Target, the asymmetrical bis(5'-nucleosyl)-tetraphosphatase from Bacillota: MTEEKSCGAVVYSQSAEVFVYLILRHTAGHWSFPKGHMEGSETEIETALREISEETGLTVKLDPGFRQTNIYAPKPDVTKEVIYFIARSASLKVRIQLTEITAMQWCPLPEALTLLTYETDRMILRQADAYLKSVADK

Starting design, a 72-residue minibinder: QNPENEKIIKELEEMIERLKEILSQLRQIKNELIRQGDEKFDDLIEIIIEIMVYLFVIMIILDKIIEKLESQ

Co-folded model of the target and the binder:
Amino acid sequence: MTEEKSCGAVVYSQSAEVFVYLILRHTAGHWSFPKGHMEGSETEIETALREISEETGLTVKLDPGFRQTNIYAPKPDVTKEVIYFIARSASLKVRIQLTEITAMQWCPLPEALTLLTYETDRMILRQADAYLKSVADK
Amino acid sequence: QNPENEKIIKELEEMIERLKEILSQLRQIKNELIRQGDEKFDDLIEIIIEIMVYLFVIMIILDKIIEKLESQ
Repeated sequence: MTEEKSCGAVVYSQSAEVFVYLILRHTAGHWSFPKGHMEGSETEIETALREISEETGLTVKLDPGFRQTNIYAPKPDVTKEVIYFIARSASLKVRIQLTEITAMQWCPLPEALTLLTYETDRMILRQADAYLKSVADK
Repeated sequence: QNPENEKIIKELEEMIERLKEILSQLRQIKNELIRQGDEKFDDLIEIIIEIMVYLFVIMIILDKIIEKLESQ
């Protein structure tokens, strides 16, 4: 039994009251959020910020008030947990890390839901969008 | 339904379809430039992404106008 843990975030930006989300195509072929394995003694937030910076070049403001977990088995003897926060980017300027990421797309919720490969990621994105709309109304 | 509104709604729907075609073309260009991996295209890729995001915003606004006209 092997356990793996990764951290990342639903990265968004806002243009004219419309939220757009950053979705990445990983070298393995799936579309998901920026994320990666924890290193050394990093906290979950430190991991998420580092992985976002490495994979996309973005410096973001992370909101720890949103934290969701996705657990799955990428191999029969491996259990993987991914912790997702939410993070705001003021910039749309992305430089993908081609060793890990092959494509990127900024898109609103409906298009992002279609683009995401896994239903569990779609559930996380819906929760993130609802969270953003709830805090924006305040 | 209001017949004047139905004509306007049809025109707005046609605009949205044309915008989707432009978005598809921009996406294909963006993806090819990214695939090439040459840093000289980074600024162009950013501009294309900004245009695509603005087009998404316009399409969402057009959908809202359609919803309001349908509710009259």

All structures and changes in binding described here are computed predictions, not measurements.

## Mutant 1

We begin with K30E+I34Y+D43Q+I60L. On the binder's first helix, K30 hydrogen-bonds to the target's Q105 and M104 backbone, while I34 rests against I96 and M104. On its second helix, D43 pairs with target K93, and I60 lies against V18 and P108.

This variant is predicted to engage the target less strongly than the starting design, which remains the running best. No reliable pose emerges, so the loss cannot be traced to any one replacement.

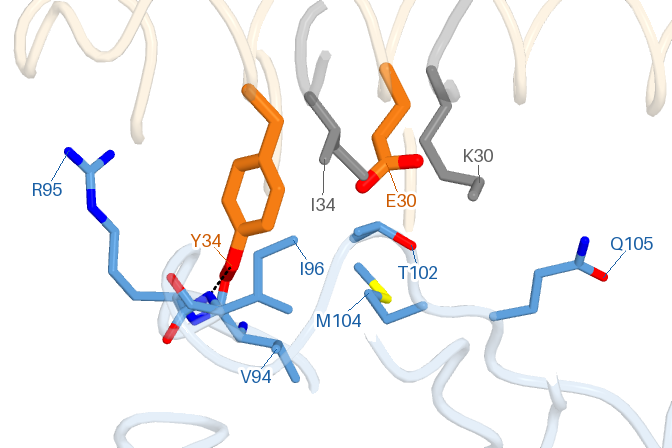
I34Y and K30E near target I96, M104 and Q105, with old side chains gray, new ones orange and target residues blue. Each close-up shows one of several predicted models, with close polar atoms joined by dashes; the discussion ignores those that don't recur across predictions.

## Mutant 2

I49F+E50D alters the middle of helix 2, where I49 nestles against the target's L92, M104 and W106, and E50 grazes L92.

Honestly, the prediction looks like a step backward. The binder cannot be placed with confidence. Phenylalanine may be too bulky for that hydrophobic patch, though the shorter acid could also contribute.

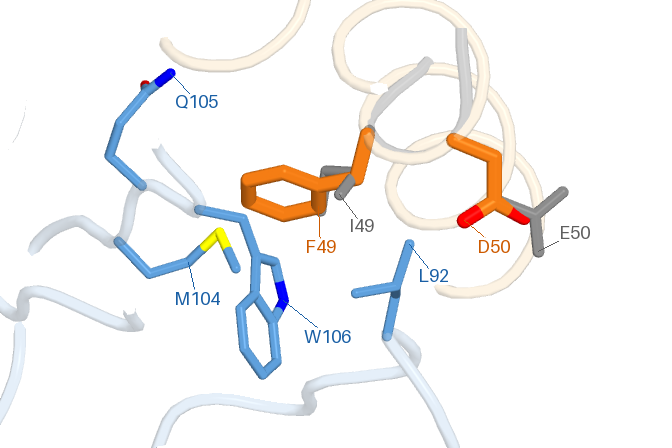
I49F and E50D laid onto the earlier pose, with target L92, M104 and W106.

## Mutant 3

K30A+F56L removes the lysine's hydrogen bonds and the helix 2 ring that lies over target C107, P108 and E111.

If the binder takes on this pair, its predicted engagement is impaired, and its placement becomes uncertain. Leucine may cover that surface less well than a flat ring, but the two replacements cannot be separated here.

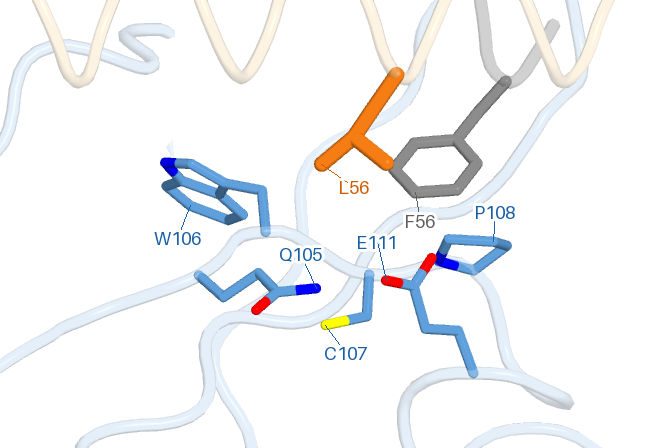
F56L beside target C107, P108 and E111.

## Mutant 4

N31T+F56L makes the same change over target P108, now alongside a helix 1 asparagine that only brushes M104.

Incorporating these is expected to reduce affinity, again without a trustworthy pose. Suspicion falls on F56L, shared with the previous mutant.

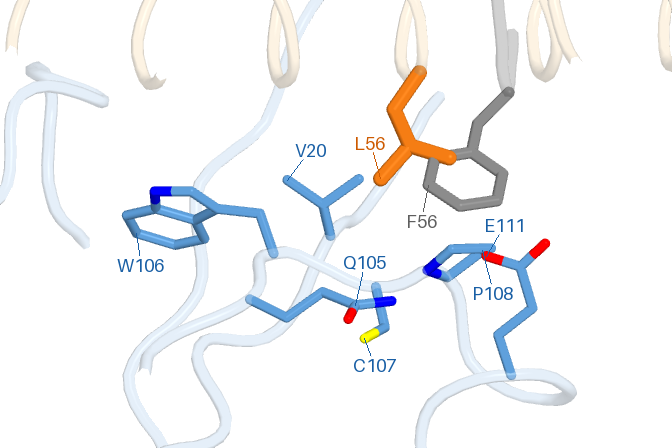
F56L with target V20, W106, P108 and E111.

## Mutant 5

R27T+D63R changes both helices. R27 makes glancing contact with target Q105, and D63 has no steady partner.

The predicted consequence is strengthened binding, and this becomes the running best. T27 still just reaches Q105, R63 now brushes target E111, and binder V53 loses its contact with target V20. Swapping a negative charge for a positive one near E111 plausibly helps, but such faint contacts explain little.

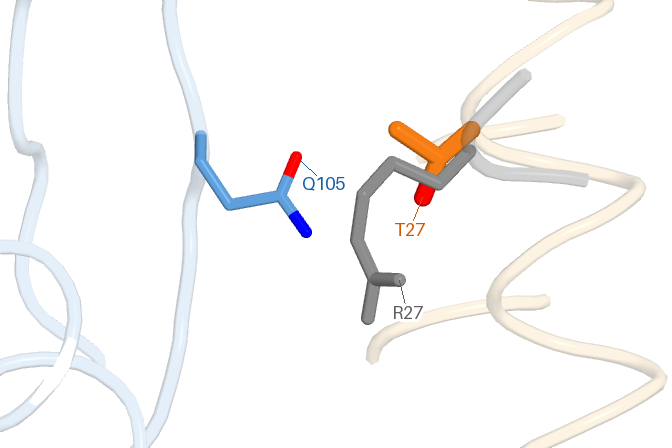
R27T beside target Q105.

## Mutant 6

E50A+F56V trims two helix 2 residues, the glutamate skimming target L92 and the ring on C107, P108 and E111.

The computed verdict is a badly impaired binder with no dependable pose. Valine is shorter still than leucine and less comfortable in a helix, so it may be a poor stand-in for the ring.

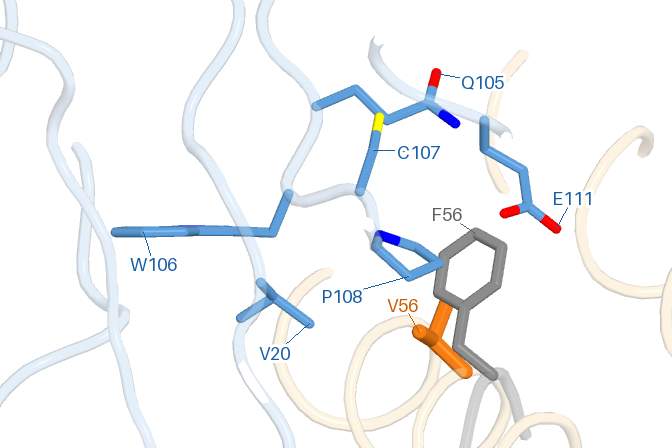
F56V with target W106, C107, P108 and E111.

## Mutant 7

E21K+F56L combines the leucine over target P108 with a charge reversal on helix 1, where E21 has no stable target contact.

This variant is predicted to engage far less strongly than the running best, and its position is unresolved. Since only F56 sits in the interface, losing the ring is the simpler explanation.

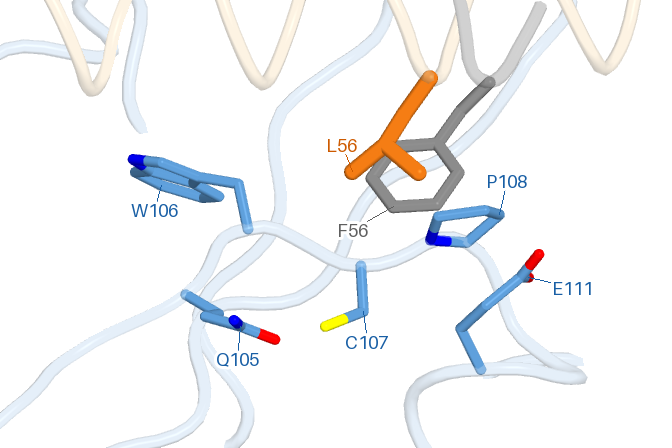
F56L against target C107, P108 and E111.

## Mutant 8

D42W+E46D faces a basic loop of the target. Binder D42 leans on R95 and forms a salt bridge with it, while E46 lies along K93.

In the model, this looks like a setback. W42 still touches R95, and D46 takes over the salt bridge while staying against K93, but the binder shifts. K30 loses its hydrogen bonds and I49 leaves target M104. Binder K20 gains a salt bridge to target E111, although binder E17 also approaches that acid. The bulky tryptophan may be what displaces the helices.

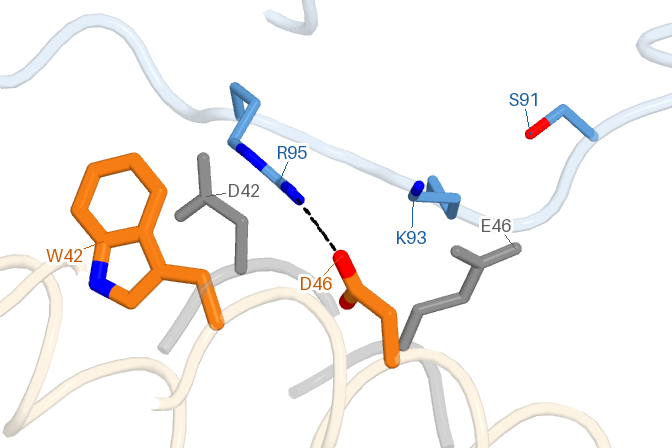
E46D and D42W beside target K93 and R95.

## Mutant 9

E39H+D42F+E50D+F56L runs along helix 2. E39 and E50 lightly touch target R95 and L92 respectively, D42 pairs with R95, and F56 covers P108 and its neighbors.

With these replacements, predicted engagement is severely impaired and no convincing pose remains. Removing both the acids near R95 and the ring over P108 probably weakens two separate footholds.

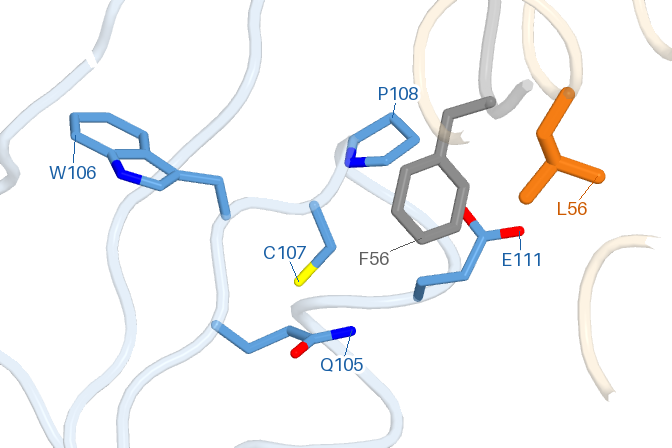
F56L laid onto the earlier pose, with target C107, P108 and E111.

## Mutant 10

In E17A+K20R+E46D+I61Y, only E46 starts with a steady target contact, against K93. E17 and K20 sit on the binder's first helix and I61 on its second.

Incorporating these is predicted to boost affinity greatly, giving a new running best. D46 stays against K93 and adds a salt bridge to R95, this time with D42 retained, while binder D43 loses its bridge to K93. Y61 grazes the target's A16 and E17; A17 and R20 have no steady partners. A second aspartate at R95 is a plausible benefit, but E46D also appears in the weaker mutant 8, and credit stays with the set.

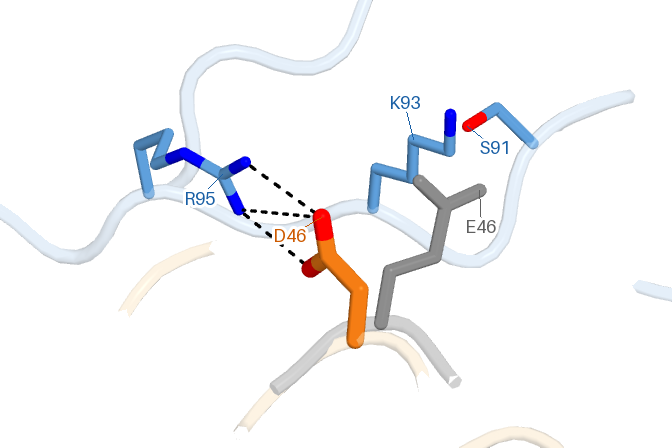
E46D beside target K93 and R95.

## Mutant 11

I29E+K30A+I34L+I60A mostly remodels helix 1. I29 has no regular target contact, K30 bonds to target M104 and Q105, I34 rests on I96 and M104, and I60 on V18 and P108.

The predicted consequence is much stronger binding, and all four replacements join the running best. E29 and A30 make no steady contacts, but T27 now hydrogen-bonds to Q105, and N31 meets A103 and bonds to the M104 backbone. L34 adds R95 to its partners, A60 keeps only V18, and I49 loses W106.

Smaller side chains may let the helices settle so that T27 and N31 take over the lysine's job. K30 is evidently dispensable in this setting, which also points toward F56L as the trouble in mutant 3.

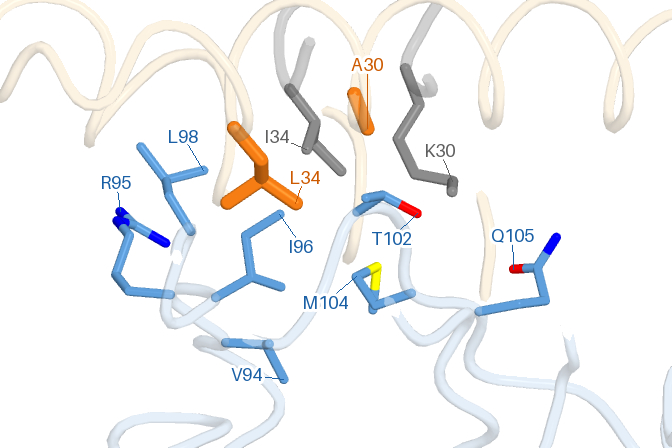
I34L and K30A with target R95, I96, M104 and Q105.

## Mutant 12

M15Q+I22E makes two hydrophobic helix 1 residues polar. Neither has a steady contact with the target.

The model's verdict is a roughly equivalent binder, and the running best stands. The new side chains also stay clear of the target, which fits the lack of effect.

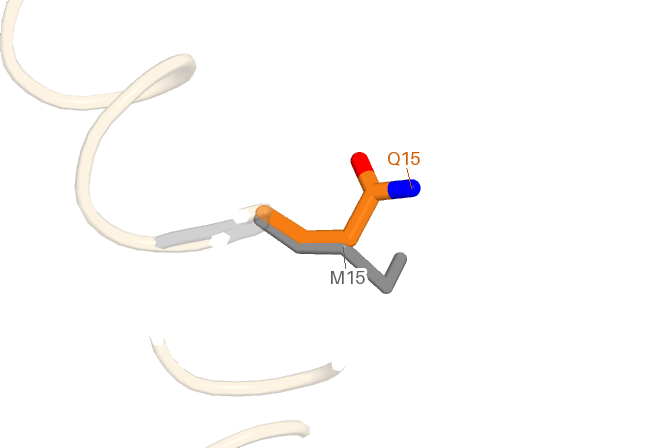
M15Q, with no target residue close enough to draw.

## Mutant 13

L34E+R35H+V53W+V57F changes both helices. L34 touches target R95, I96 and M104, and R35 lies against T102, bonding to its backbone. V53 now sits among V20, L92 and W106, and V57 against S15 and V18.

This variant is predicted to engage less strongly than the running best. The pose shifts as W53 and F57 spread over the target around S15 and V18. E34 keeps only R95, and H35 moves to R95, I96 and L98, bonding to the I96 backbone. Binder S24 takes over Q105 from T27, and N31 loses its hold on A103 and M104. Despite their extra contacts, the big rings may pull helix 1 out of register, as may the loss of the leucine.

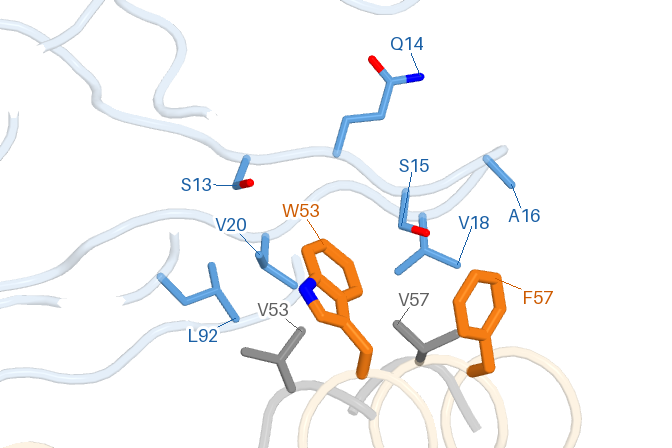
V53W and V57F with target S15, V18, V20 and L92.

## Mutant 14

L34M+I49T+V53S+V57W replaces four hydrophobic binder residues. L34 and I49 share target M104, I49 and V53 share L92, and V57 rests on S15 and V18.

Frankly, the prediction looks like a big step backward, with no credible pose. Small hydroxyl side chains at 49 and 53 probably leave the hydrophobic patch poorly covered, and tryptophan may crowd position 57.

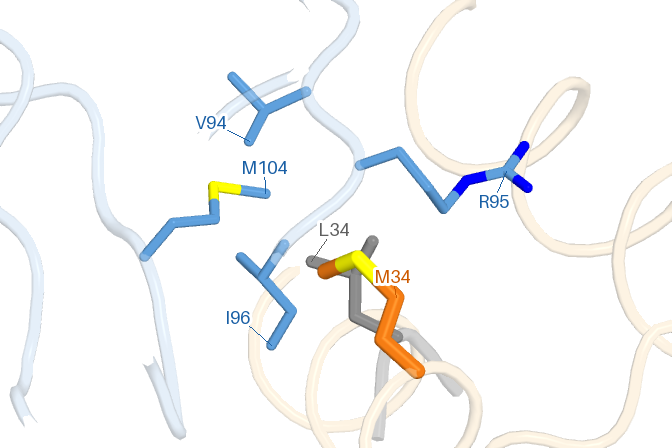
L34M beside target R95, I96 and M104.

## Mutant 15

N31Y+R35M+F56L+R63Y alters the binder's links to the target backbone, N31 at M104 and R35 at T102. In the running best, F56 spans Q105 through P108 plus E111, and R63 rests on P110 and forms a salt bridge with E111.

If the binder takes these on, its engagement is expected to suffer greatly. The pose moves: Y31 lands on I96, M35 only skims R95 and L98, and L56 slides to V20 and W106. Y63 stays at P110 and E111, with a hydrogen bond replacing the salt bridge. T27 loses Q105, and L34 leaves I96 and M104. New helix 2 contacts with K93 and P108 apparently cannot compensate for helix 1 losing its grip.

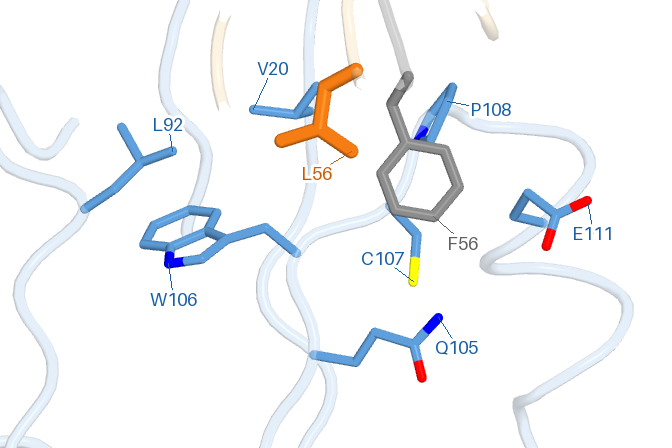
F56L with target V20, W106, P108 and E111.

## Mutant 16

F56L+Y61F+R63N+K64R covers the far end of helix 2. F56 lies over target P108 and R63 pairs with E111. Y61 now touches V18 and bonds to the A16 backbone, while K64 has no fixed partner.

Incorporating these is predicted to reduce affinity. L56 keeps only P108, F61 and N63 lose steady contact, and R64 merely brushes target E17 and V18. T27 and A60 also let go of Q105 and V18. The ring at 56, the tyrosine hydroxyl and the charge at 63 may each contribute.

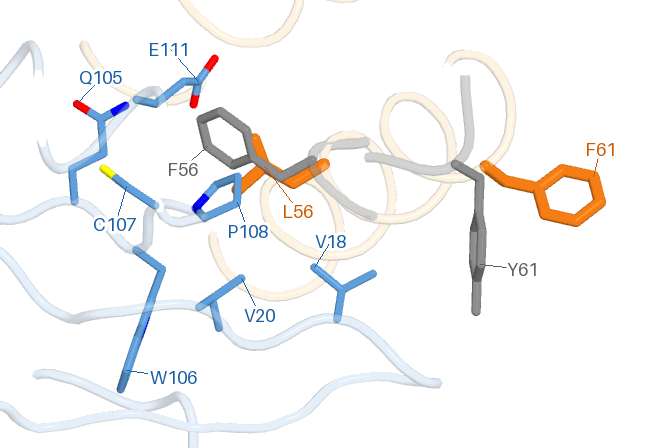
F56L and Y61F with target V18, P108 and E111.

## Mutant 17

T27F+N31Q+M52A+R63N changes two binder residues at target Q105, the hydrogen-bonding T27 and the adjoining M52. It also replaces N31 at A103 and M104, and R63 at P110 and E111.

The computed consequence is sharply weakened binding, with no secure pose. Phenylalanine cannot supply threonine's hydrogen bond, and glutamine may overreach the backbone, but neither is tested alone.

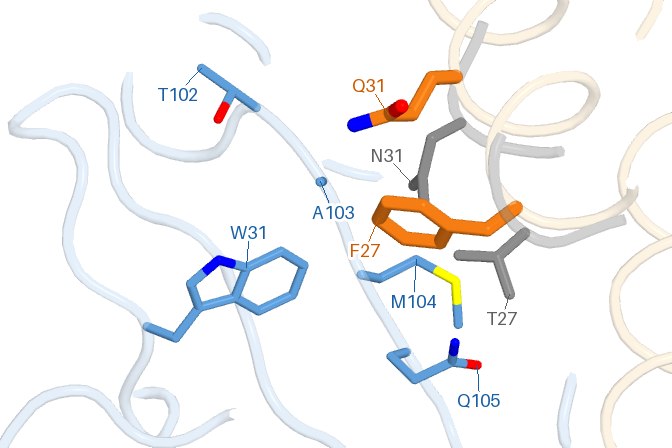
N31Q and T27F laid onto the earlier pose, with target A103, M104 and Q105.

## Mutant 18

I8T+Q25A changes two helix 1 residues that have no steady contact with the target.

The predicted verdict is a greatly impaired binder, in a different pose. Neither new residue holds the target, so the contacts do not explain the loss. A change in the binder's own helix packing is one guess.

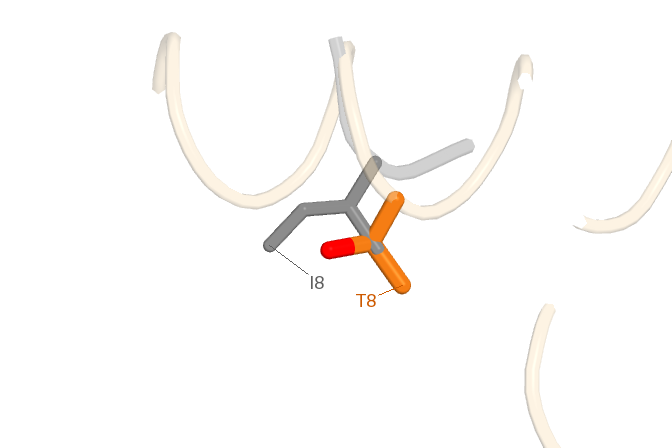
I8T with the old binder laid onto the new pose and no target residue close enough to draw.

## What the target wants

The best design overall is mutant 11, predicted to bind far better than the start. It carries R27T+D63R, E17A+K20R+E46D+I61Y and I29E+K30A+I34L+I60A.

Final sequence: QNPENEKIIKELEEMIARLREILSQLTQEANELLRQGDEKFDDLIDIIIEIMVYLFVIMAYLRKIIEKLESQ

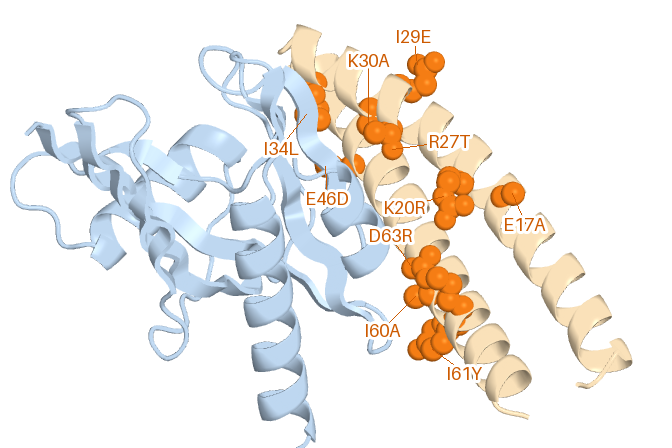
The final complex, with the target pale blue, the binder pale orange and side chains that differ from the start as orange spheres.

The predictions favor a hydrophobic center with moderately sized aliphatic side chains: binder L34 on target I96 and M104, I49 on L92 and M104, V53 on V20, L92 and W106, and V57 and a small A60 on V18. They also favor phenylalanine at 56, across the target's Q105 to P108 stretch. Every mutant replacing it fares worse, although none changes it alone.

Around that center, they favor hydrogen-bonding side chains on helix 1: T27 for target Q105, and N31 and R35 for the backbone at M104 and T102. On helix 2, Y61 offers its hydroxyl to the A16 backbone. Charges should complement the target, with aspartates at 42 and 46 facing R95 and arginines at 20 and 63 facing E111.

The mutants argue against shrinking F56, putting large rings at 42, 49, 53 or 57, making the hydrophobic center polar, or giving up the backbone hydrogen bonds. These lessons all come from combined replacements, and even positions away from the interface can change the predicted pose.